# A nanobody against an ANR family transcriptional regulator

A phenylalanine stood out on the helical face of the target, an ANR family transcriptional regulator from Enterobacterales. It shared the site with leucines, methionines and several charged residues.

Target sequence: MAFINNDSPLYFRAARDAIRLEQAGKYFEAATAWLQAHRLARTRNNQIWSERRSDFCMKQLKREMYKGTSNEQST

Starting nanobody (VHH): QWQLVESGGGLVQAGGSLRLSCTASGFTVSSNHMGWYRQTAGNEREWVAFIGVSGKTYYADSVKGRFTISRDNAKNTVYLQMNSLKPEDTAVYYCATALVVGNVVTTYWGQGTPVTVSS

Folding the sequences together gives this model.
């Protein structure tokens, strides 16, 4: 695409891999894939986005494990 | 070659403390998300704590307020300080990270260090 945010193909590949891992529920691996995307990002927007997605995946893992021991509805 | 080596486990009385260490080789702990898990016989590994590259820390509710994850970048080591230990904390403790190798993200584990908390 002519308007691909002026970032590298390597960034977009890493980001797509991270999304695939998120969709598979593999949040620890997804957080690491977003960390890789962050290292490859050239634009400030993509640096911020990938960093926030990595943090989101870490938070999702926390929520998943919290549900596995107890959920809010069972209190 | 990537390696994680846990140490510091042992036998301790309830209410006591231990500090676990996880030393990495082949990669830097400061550049990777790092985690601690634990496993009891017959059960799946359960998450205990994570430390992100940014330094943000996350804890399972069962250990929050009692355990602290930290790192020493000069020693390439992640620690788990375990205070106010309970018999329920008895497990083999594993250090973990996920690494990108040749466009594949793989989770790597250490050998484990056993912790026994006696009542």
């Amino acid at each position: 695409m002519a308007f691909i945010n002026n970032d590298s193909p390597l960034y977009f590949r890493a980001a797509r891999d991270a999304i695939r891992l998120e969709q598979a529920g593999k949040y620890f691996e997804a957080a690491t894939a977003w960390l890789q995307a962050h290292r490859l990002a050239r634009t400030r927007n993509n640096q911020i986005w990938s960093e926030r997605r990595s943090d989101f995946c870490m938070k999702q893992l926390k929520r998943e494990m919290y549900k596995g021991t107890s959920n809010e509805q069972s209190t | 070659q990537w390696q994680l080596v846990e140490s510091g486990g042992g036998l301790v009385q309830a209410g006591g403390s231990l500090r676990l260490s996880c030393t990495a080789s082949g990669f830097t702990v400061s550049s990777n998300h790092m985690g601690w898990y634990r496993q009891t016989a017959g059960n799946e590994r359960e998450w205990v704590a994570f430390i992100g590259v940014s330094g943000k820390t996350y804890y399972a509710d069962s250990v929050k307020g009692r355990f602290t994850i930290s790192r020493d970048n000069a020693k390439n080591t992640v620690y788990l300080q375990m205070n106010s230990l309970k018999p329920e904390d008895t497990a083999v403790y594993y250090c973990a990270t996920a690494l990108v190798v040749g466009n594949v993200v793989t989770t790597y584990w250490g050998q484990g260090t056993p912790v026994t908390v006696s009542s």

All structures and binding outcomes here were predicted by computation, and none was measured experimentally. Numbering ran sequentially along each chain, not by an antibody scheme.

At the start, the binder's CDR1 reached target L35, R39 and S54, CDR2 covered target F28, M58 and L61, and CDR3 lay along target E29, T32 and Q36. Each trial edited the baseline, the best binder up to that point, and was compared with it.

## CDR1 and CDR2 on the helical face

Trial 1 changed S to R at position 31 in CDR1 and F to M at position 50 in CDR2. S31 had a backbone hydrogen bond to target R39, and F50 rested on target F28, M58 and L61. As a result of these edits, a large amount of predicted affinity was gained, and both entered the baseline. R31 kept the bond, while M50 touched target F28 and M58. Flexible methionine may have fitted this hydrophobic patch better than a rigid ring, although neither edit was tested alone.

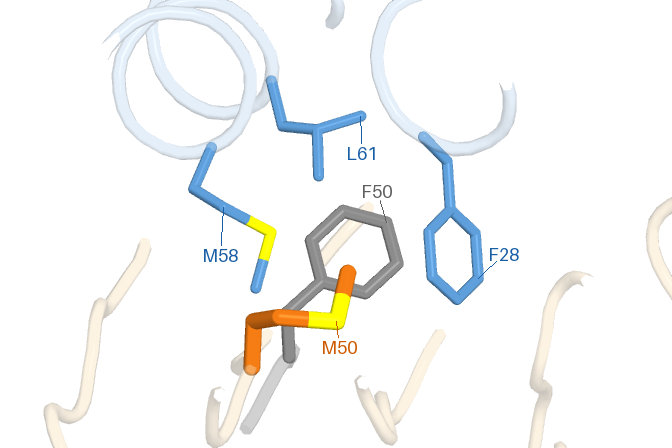
F to M at position 50, with the old side chain gray, the new one orange, and target F28, M58 and L61 blue. In every panel, a dashed line is a polar contact in that particular model; some don't hold up in repeat predictions, and the text doesn't count them.

Trial 2 changed G to S at position 52 and K to S at position 56, both in CDR2. G52 had grazed target M58, and K56 formed a salt bridge with target D55 while near the like charge of target K59. The mutant was expected to bind less avidly than the baseline. S52 still only grazed the target, and S56 made no lasting contact. In this setting, losing the salt bridge probably outweighed any relief from repulsion.

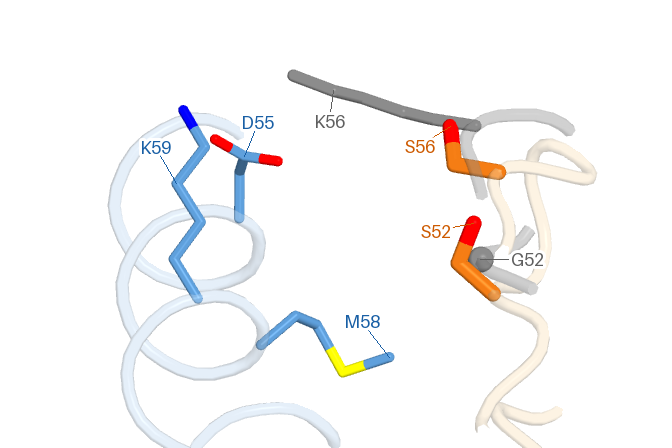
K to S at position 56 and G to S at position 52, with target D55, M58 and K59.

## CDR3 near target T32, and the neighbouring loops

Trial 3 changed V to T at position 105 and T to H at position 107, both in CDR3. V105 had lain against target L21, E29 and T32, while T107 touched target F28 and hydrogen-bonded to E29. With these edits, the binder was predicted to bind far less avidly. T105 added a hydrogen bond to target D17, but H107 made none to E29, and binder A98 lost its backbone bond to target T32. The new bond apparently did not offset these losses.

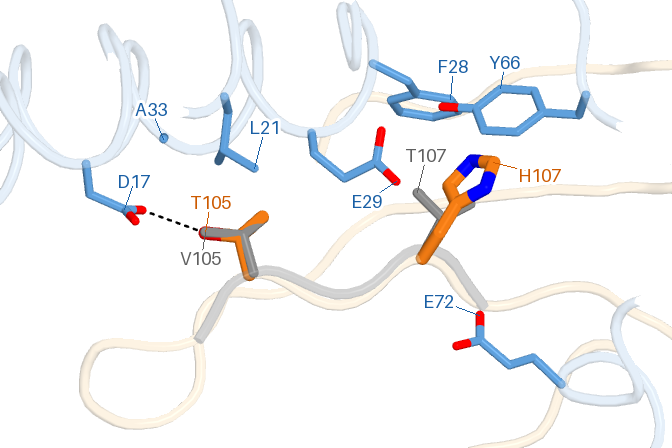
V to T at position 105 and T to H at position 107, with target D17, L21, F28 and E29, the old binder overlaid on the new pose.

Trial 4 changed M to F at position 50 and V to T at position 105. M50 had touched target F28 and M58, and V105 target L21, E29 and T32. As a result, much computed affinity was lost. T105 kept the same neighbours, but binder F50 and A98 both lacked contact with target F28. Poorer coverage of that ring, or a hydroxyl beside a leucine, may have been costly.

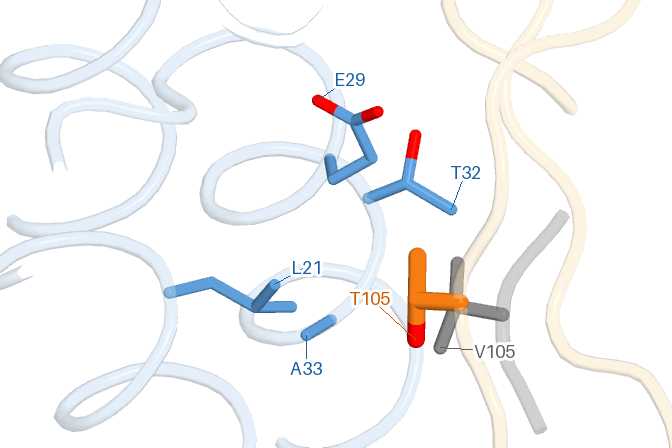
V to T at position 105, with target L21, E29, T32 and A33.

Trial 5 changed three CDR3 residues: A to M at position 98, L to R at position 99 and T to G at position 106. A98 had touched target F28, E29 and T32, L99 brushed T32, and T106 had no stable partner. The mutant was expected to bind far less avidly than the baseline. M98 kept those neighbours without the backbone bond to T32, and the pose shifted, separating binder V105 from target L21 and binder T107 from target F28 and E29. Glycine may have loosened the loop, but the cause was not isolated.

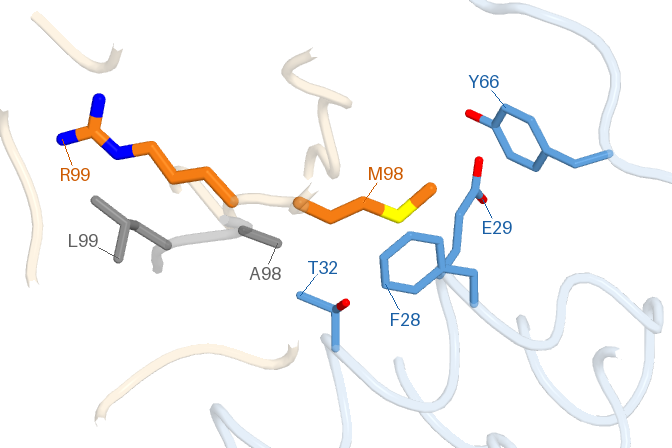
A to M at position 98 and L to R at position 99, with target F28, E29, T32 and Y66.

Trial 6 changed T to R at position 97 and A to L at position 98. In CDR3, T97 had skimmed target F28, and A98 sat against target F28, E29 and T32. With this pair, the binder was predicted to bind much less avidly. No reliable pose emerged, so crowding by arginine or branched leucine remained a guess.

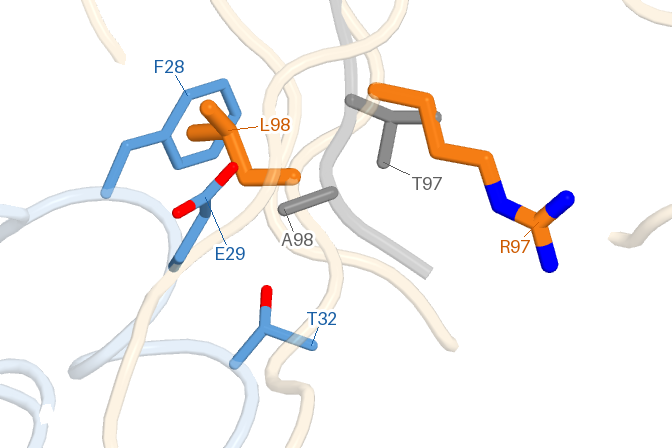
A to L at position 98 and T to R at position 97, overlaid on the earlier pose with target F28, E29 and T32.

Trial 7 changed G to F at position 52 and V to I at position 105. G52 had just reached target M58, while V105 contacted target L21, E29 and T32. As a result, predicted affinity fell sharply. The binder could not be placed with confidence. Both edits added bulk, possibly more than the interface could hold.

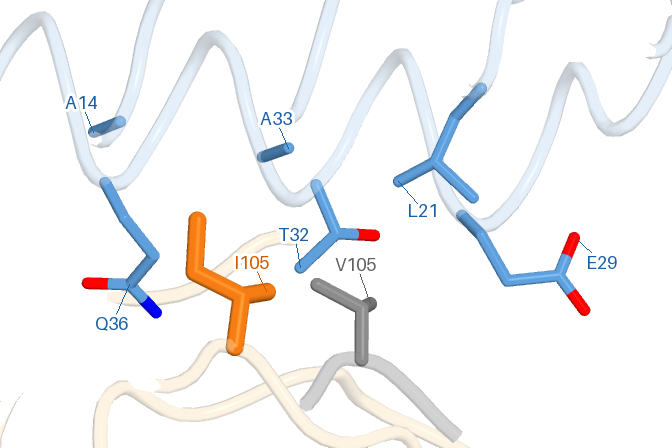
V to I at position 105, with target L21, E29, T32 and A33.

Trial 8 changed M to F at position 50, A to S at position 98 and V to T at position 105. Together the old residues had covered target L21, F28, E29, T32 and M58. This mutant was expected to bind far less avidly than the baseline. S98 hydrogen-bonded to target T32 and T105 to target D17, while binder Y58 lost its bond to target D55. The new bonds may not have repaid the cost of stripping water from the hydroxyls.

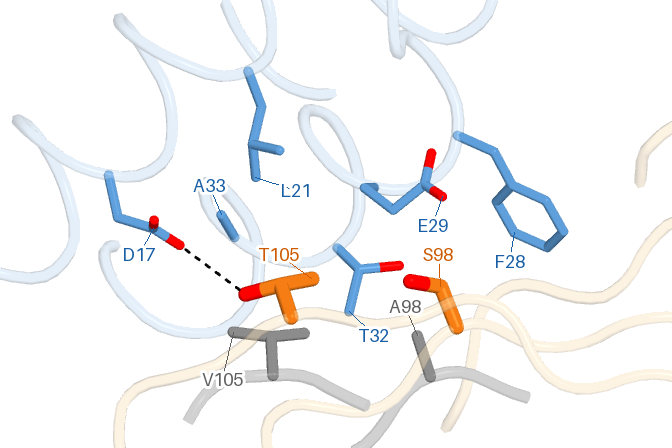
V to T at position 105 and A to S at position 98, with target D17, L21, F28 and T32.

Trial 9 changed M to F at position 50 and A to N at position 98. Both old residues had leaned on target F28. With these edits, the binder was computed to bind far less avidly. There was no dependable pose to interpret, though a polar amide plausibly suited the aromatic surface poorly.

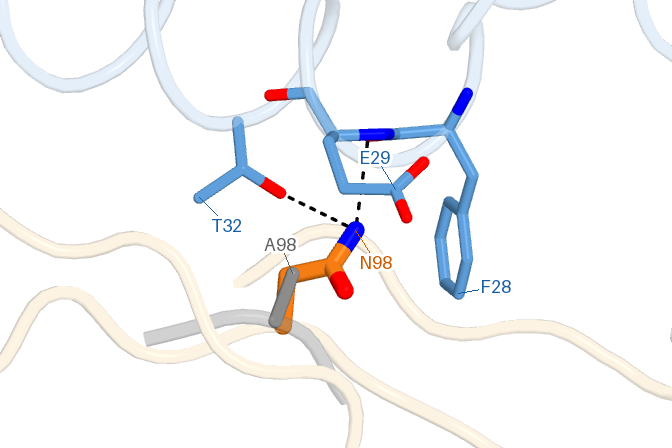
A to N at position 98, with target F28, E29 and T32.

Trial 10 changed R to D at position 31, M to F at position 50 and T to G at position 106. R31 had a backbone bond to target R39, M50 touched target F28 and M58, and T106 lacked a consistent contact. As a result, a great deal of predicted affinity was lost. D31 kept the backbone bond without forming a salt bridge, F50 added target L61, and binder Y58 lost its bond to target D55. Every return to F50 had fared badly, suggesting a preference for methionine, although other edits always accompanied it.

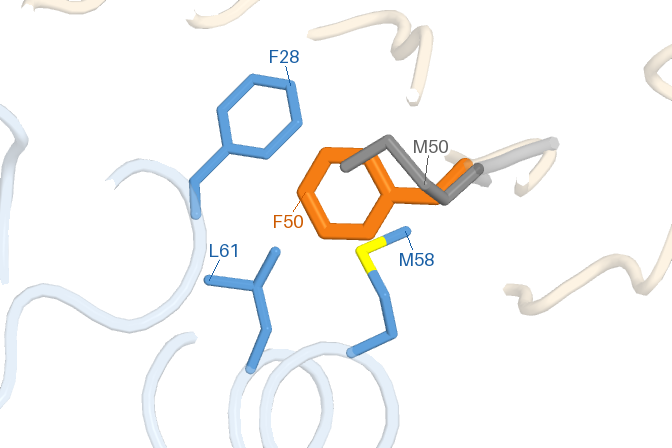
M to F at position 50, with target F28, M58 and L61.

## CDR2 beside target D55, K59 and K62

Trial 11 changed K to S at position 56 and Y to D at position 58. K56 had paired with target D55 near K59, while Y58 hydrogen-bonded to D55 and lay on target M58 and K59. The mutant was expected to bind more avidly than the baseline, and it became the new one. D58 formed a salt bridge with target K62, S56 had no steady partner, and binder M50 traded target F28 for K59. Since S56 had also appeared in trial 2, its effect may have depended on its neighbours: a more negative CDR2 probably suited the target's two lysines.

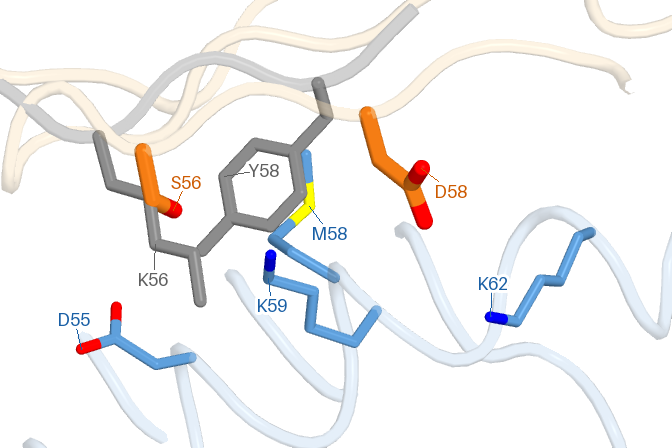
Y to D at position 58 and K to S at position 56, with target D55, M58, K59 and K62.

## The loops across the helices and the target's C-terminal stretch

Trial 12 changed G to S at position 52, A to M at position 98 and L to R at position 99. G52 by then had no stable contact, A98 touched target F28, E29 and T32, and L99 brushed T32. With these edits, the binder was predicted to bind more avidly, and all three were carried forward. S52 hydrogen-bonded to target D55 and touched M58, M98 kept alanine's neighbours, and R99 stayed marginal. Binder Q3 and L4 reached target T75, while binder V105 and T107 shed the same contacts as in trial 5. Unlike that trial, this one retained T106 and had a remodelled CDR2, where S52 perhaps benefited from an aspartate no longer held by binder K56 and Y58.

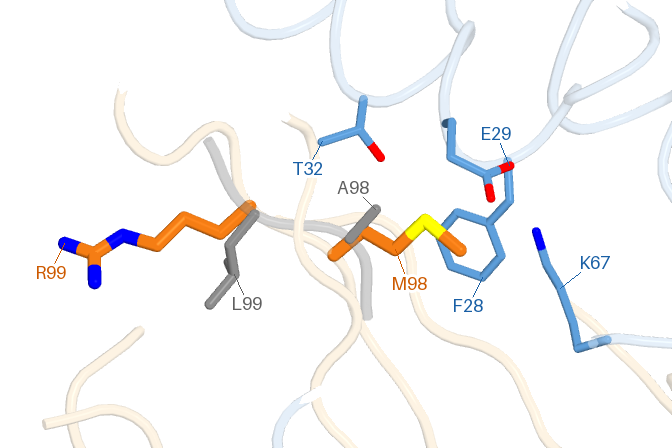
A to M at position 98 and L to R at position 99, with target F28, E29, T32 and K67.

Trial 13 changed N to D at position 32 in CDR1 and T to R at position 107. N32 had grazed target L35 and R39, while T107 touched target E72 and paired its backbone with N71 and Q73. As a result, modelled affinity dropped steeply. D32 gained a salt bridge with target R39 and R107 kept the backbone pairing, but binder framework residues Y37, E44 and R45 lost contacts with target Y66 or K67. Arginine, now against Y66, may have displaced that loop.

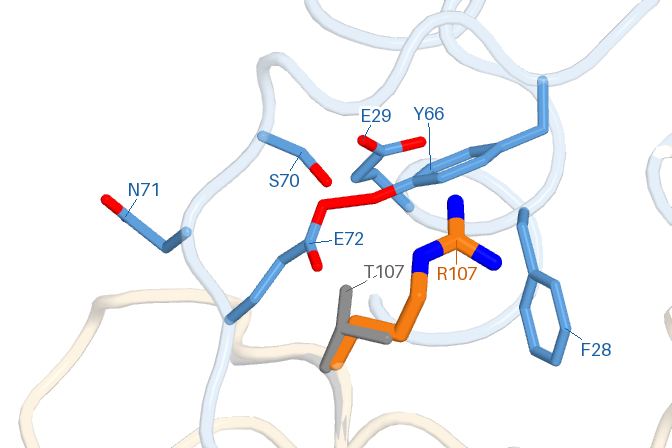
T to R at position 107, with target Y66, N71 and E72.

Trial 14 changed D to Q at position 58 and V to Y at position 105. D58 had formed the salt bridge with target K62, and V105 touched target E29 and T32. The mutant was expected to bind less avidly than the baseline. Y105 added contacts with target D17, L21, A33 and N71, whereas Q58 merely rested on target K59, and binder H33 and Y37 left target F28. Losing the charge pair and some ring coverage probably outweighed tyrosine's reach.

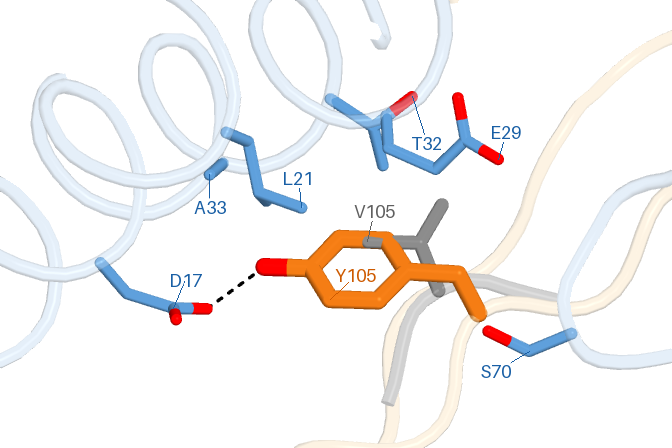
V to Y at position 105, with target D17, L21, E29, T32 and A33.

Trial 15 changed R to Y at position 31 and M to L at position 98. R31 had a backbone bond to target R39 despite their like charges, and M98 lay across target F28, E29 and T32. With these edits, the binder was predicted to bind far less avidly. No trustworthy pose was found. The same had happened with L98 in trial 6, hinting that branched leucine fitted poorly where alanine or unbranched methionine could sit.

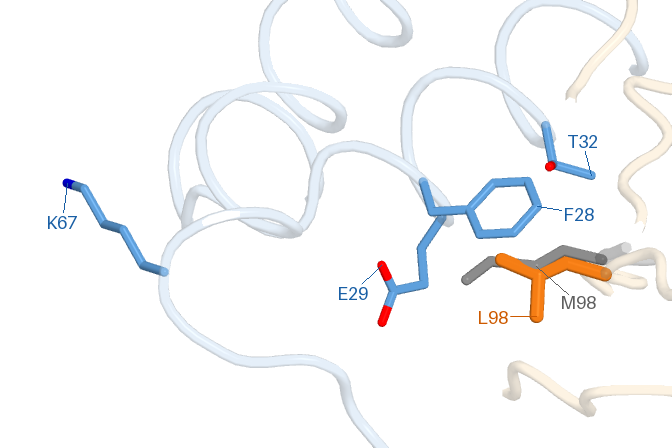
M to L at position 98, with target F28, E29, T32 and K67.

Trial 16 changed D to W at position 58 and V to T at position 100 in CDR3. D58 had paired with target K62, and V100 rested on target T32 and Q36. As a result, much predicted affinity was lost. The pose was too uncertain for contacts to explain why, although tryptophan could not have kept the salt bridge.

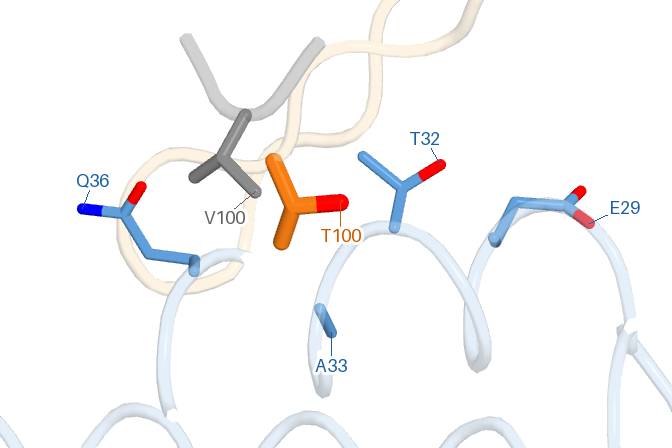
V to T at position 100, with target E29, T32, A33 and Q36.

## The whole interface

The best design came from trial 12 and was predicted to bind far better than the start. It carried R31 and M50 from trial 1, S56 and D58 from trial 11, and S52, M98 and R99 from trial 12.

Final nanobody: QWQLVESGGGLVQAGGSLRLSCTASGFTVSRNHMGWYRQTAGNEREWVAMISVSGSTDYADSVKGRFTISRDNAKNTVYLQMNSLKPEDTAVYYCATMRVVGNVVTTYWGQGTPVTVSS

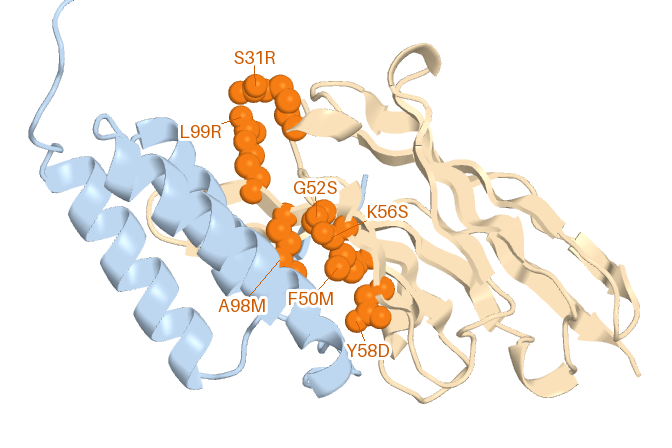
The final complex, with the target pale blue, the binder pale orange and the side chains that differ from the start as orange spheres.

The predictions favored hydrophobic cover over target F28, M58 and L61, supplied by binder H33, Y37 and W47 and flexible methionines at 50 and 98. In CDR2, they favored small hydroxyl side chains at 52, 54 and 56, all hydrogen-bonded to target D55 in the final model, and an acid at 58 facing target K62. Binder valines at 100 and 105 flanked target T32. Binder R45, W47, T107 and W109 held the target's stretch from M65 to T75 through backbone hydrogen bonds.

The predictions disfavored combinations with phenylalanine at binder position 50 or 52, leucine or a polar residue at 98, replacements for V105, glycine at 106, larger residues at 107, or removal of the acid at 58. Because edits always came in groups, these preferences were tentative and could depend on their neighbours. Overall, the predictions favored a new hydrogen bond or salt bridge when the hydrophobic patch stayed covered and the framework kept its hold on the target.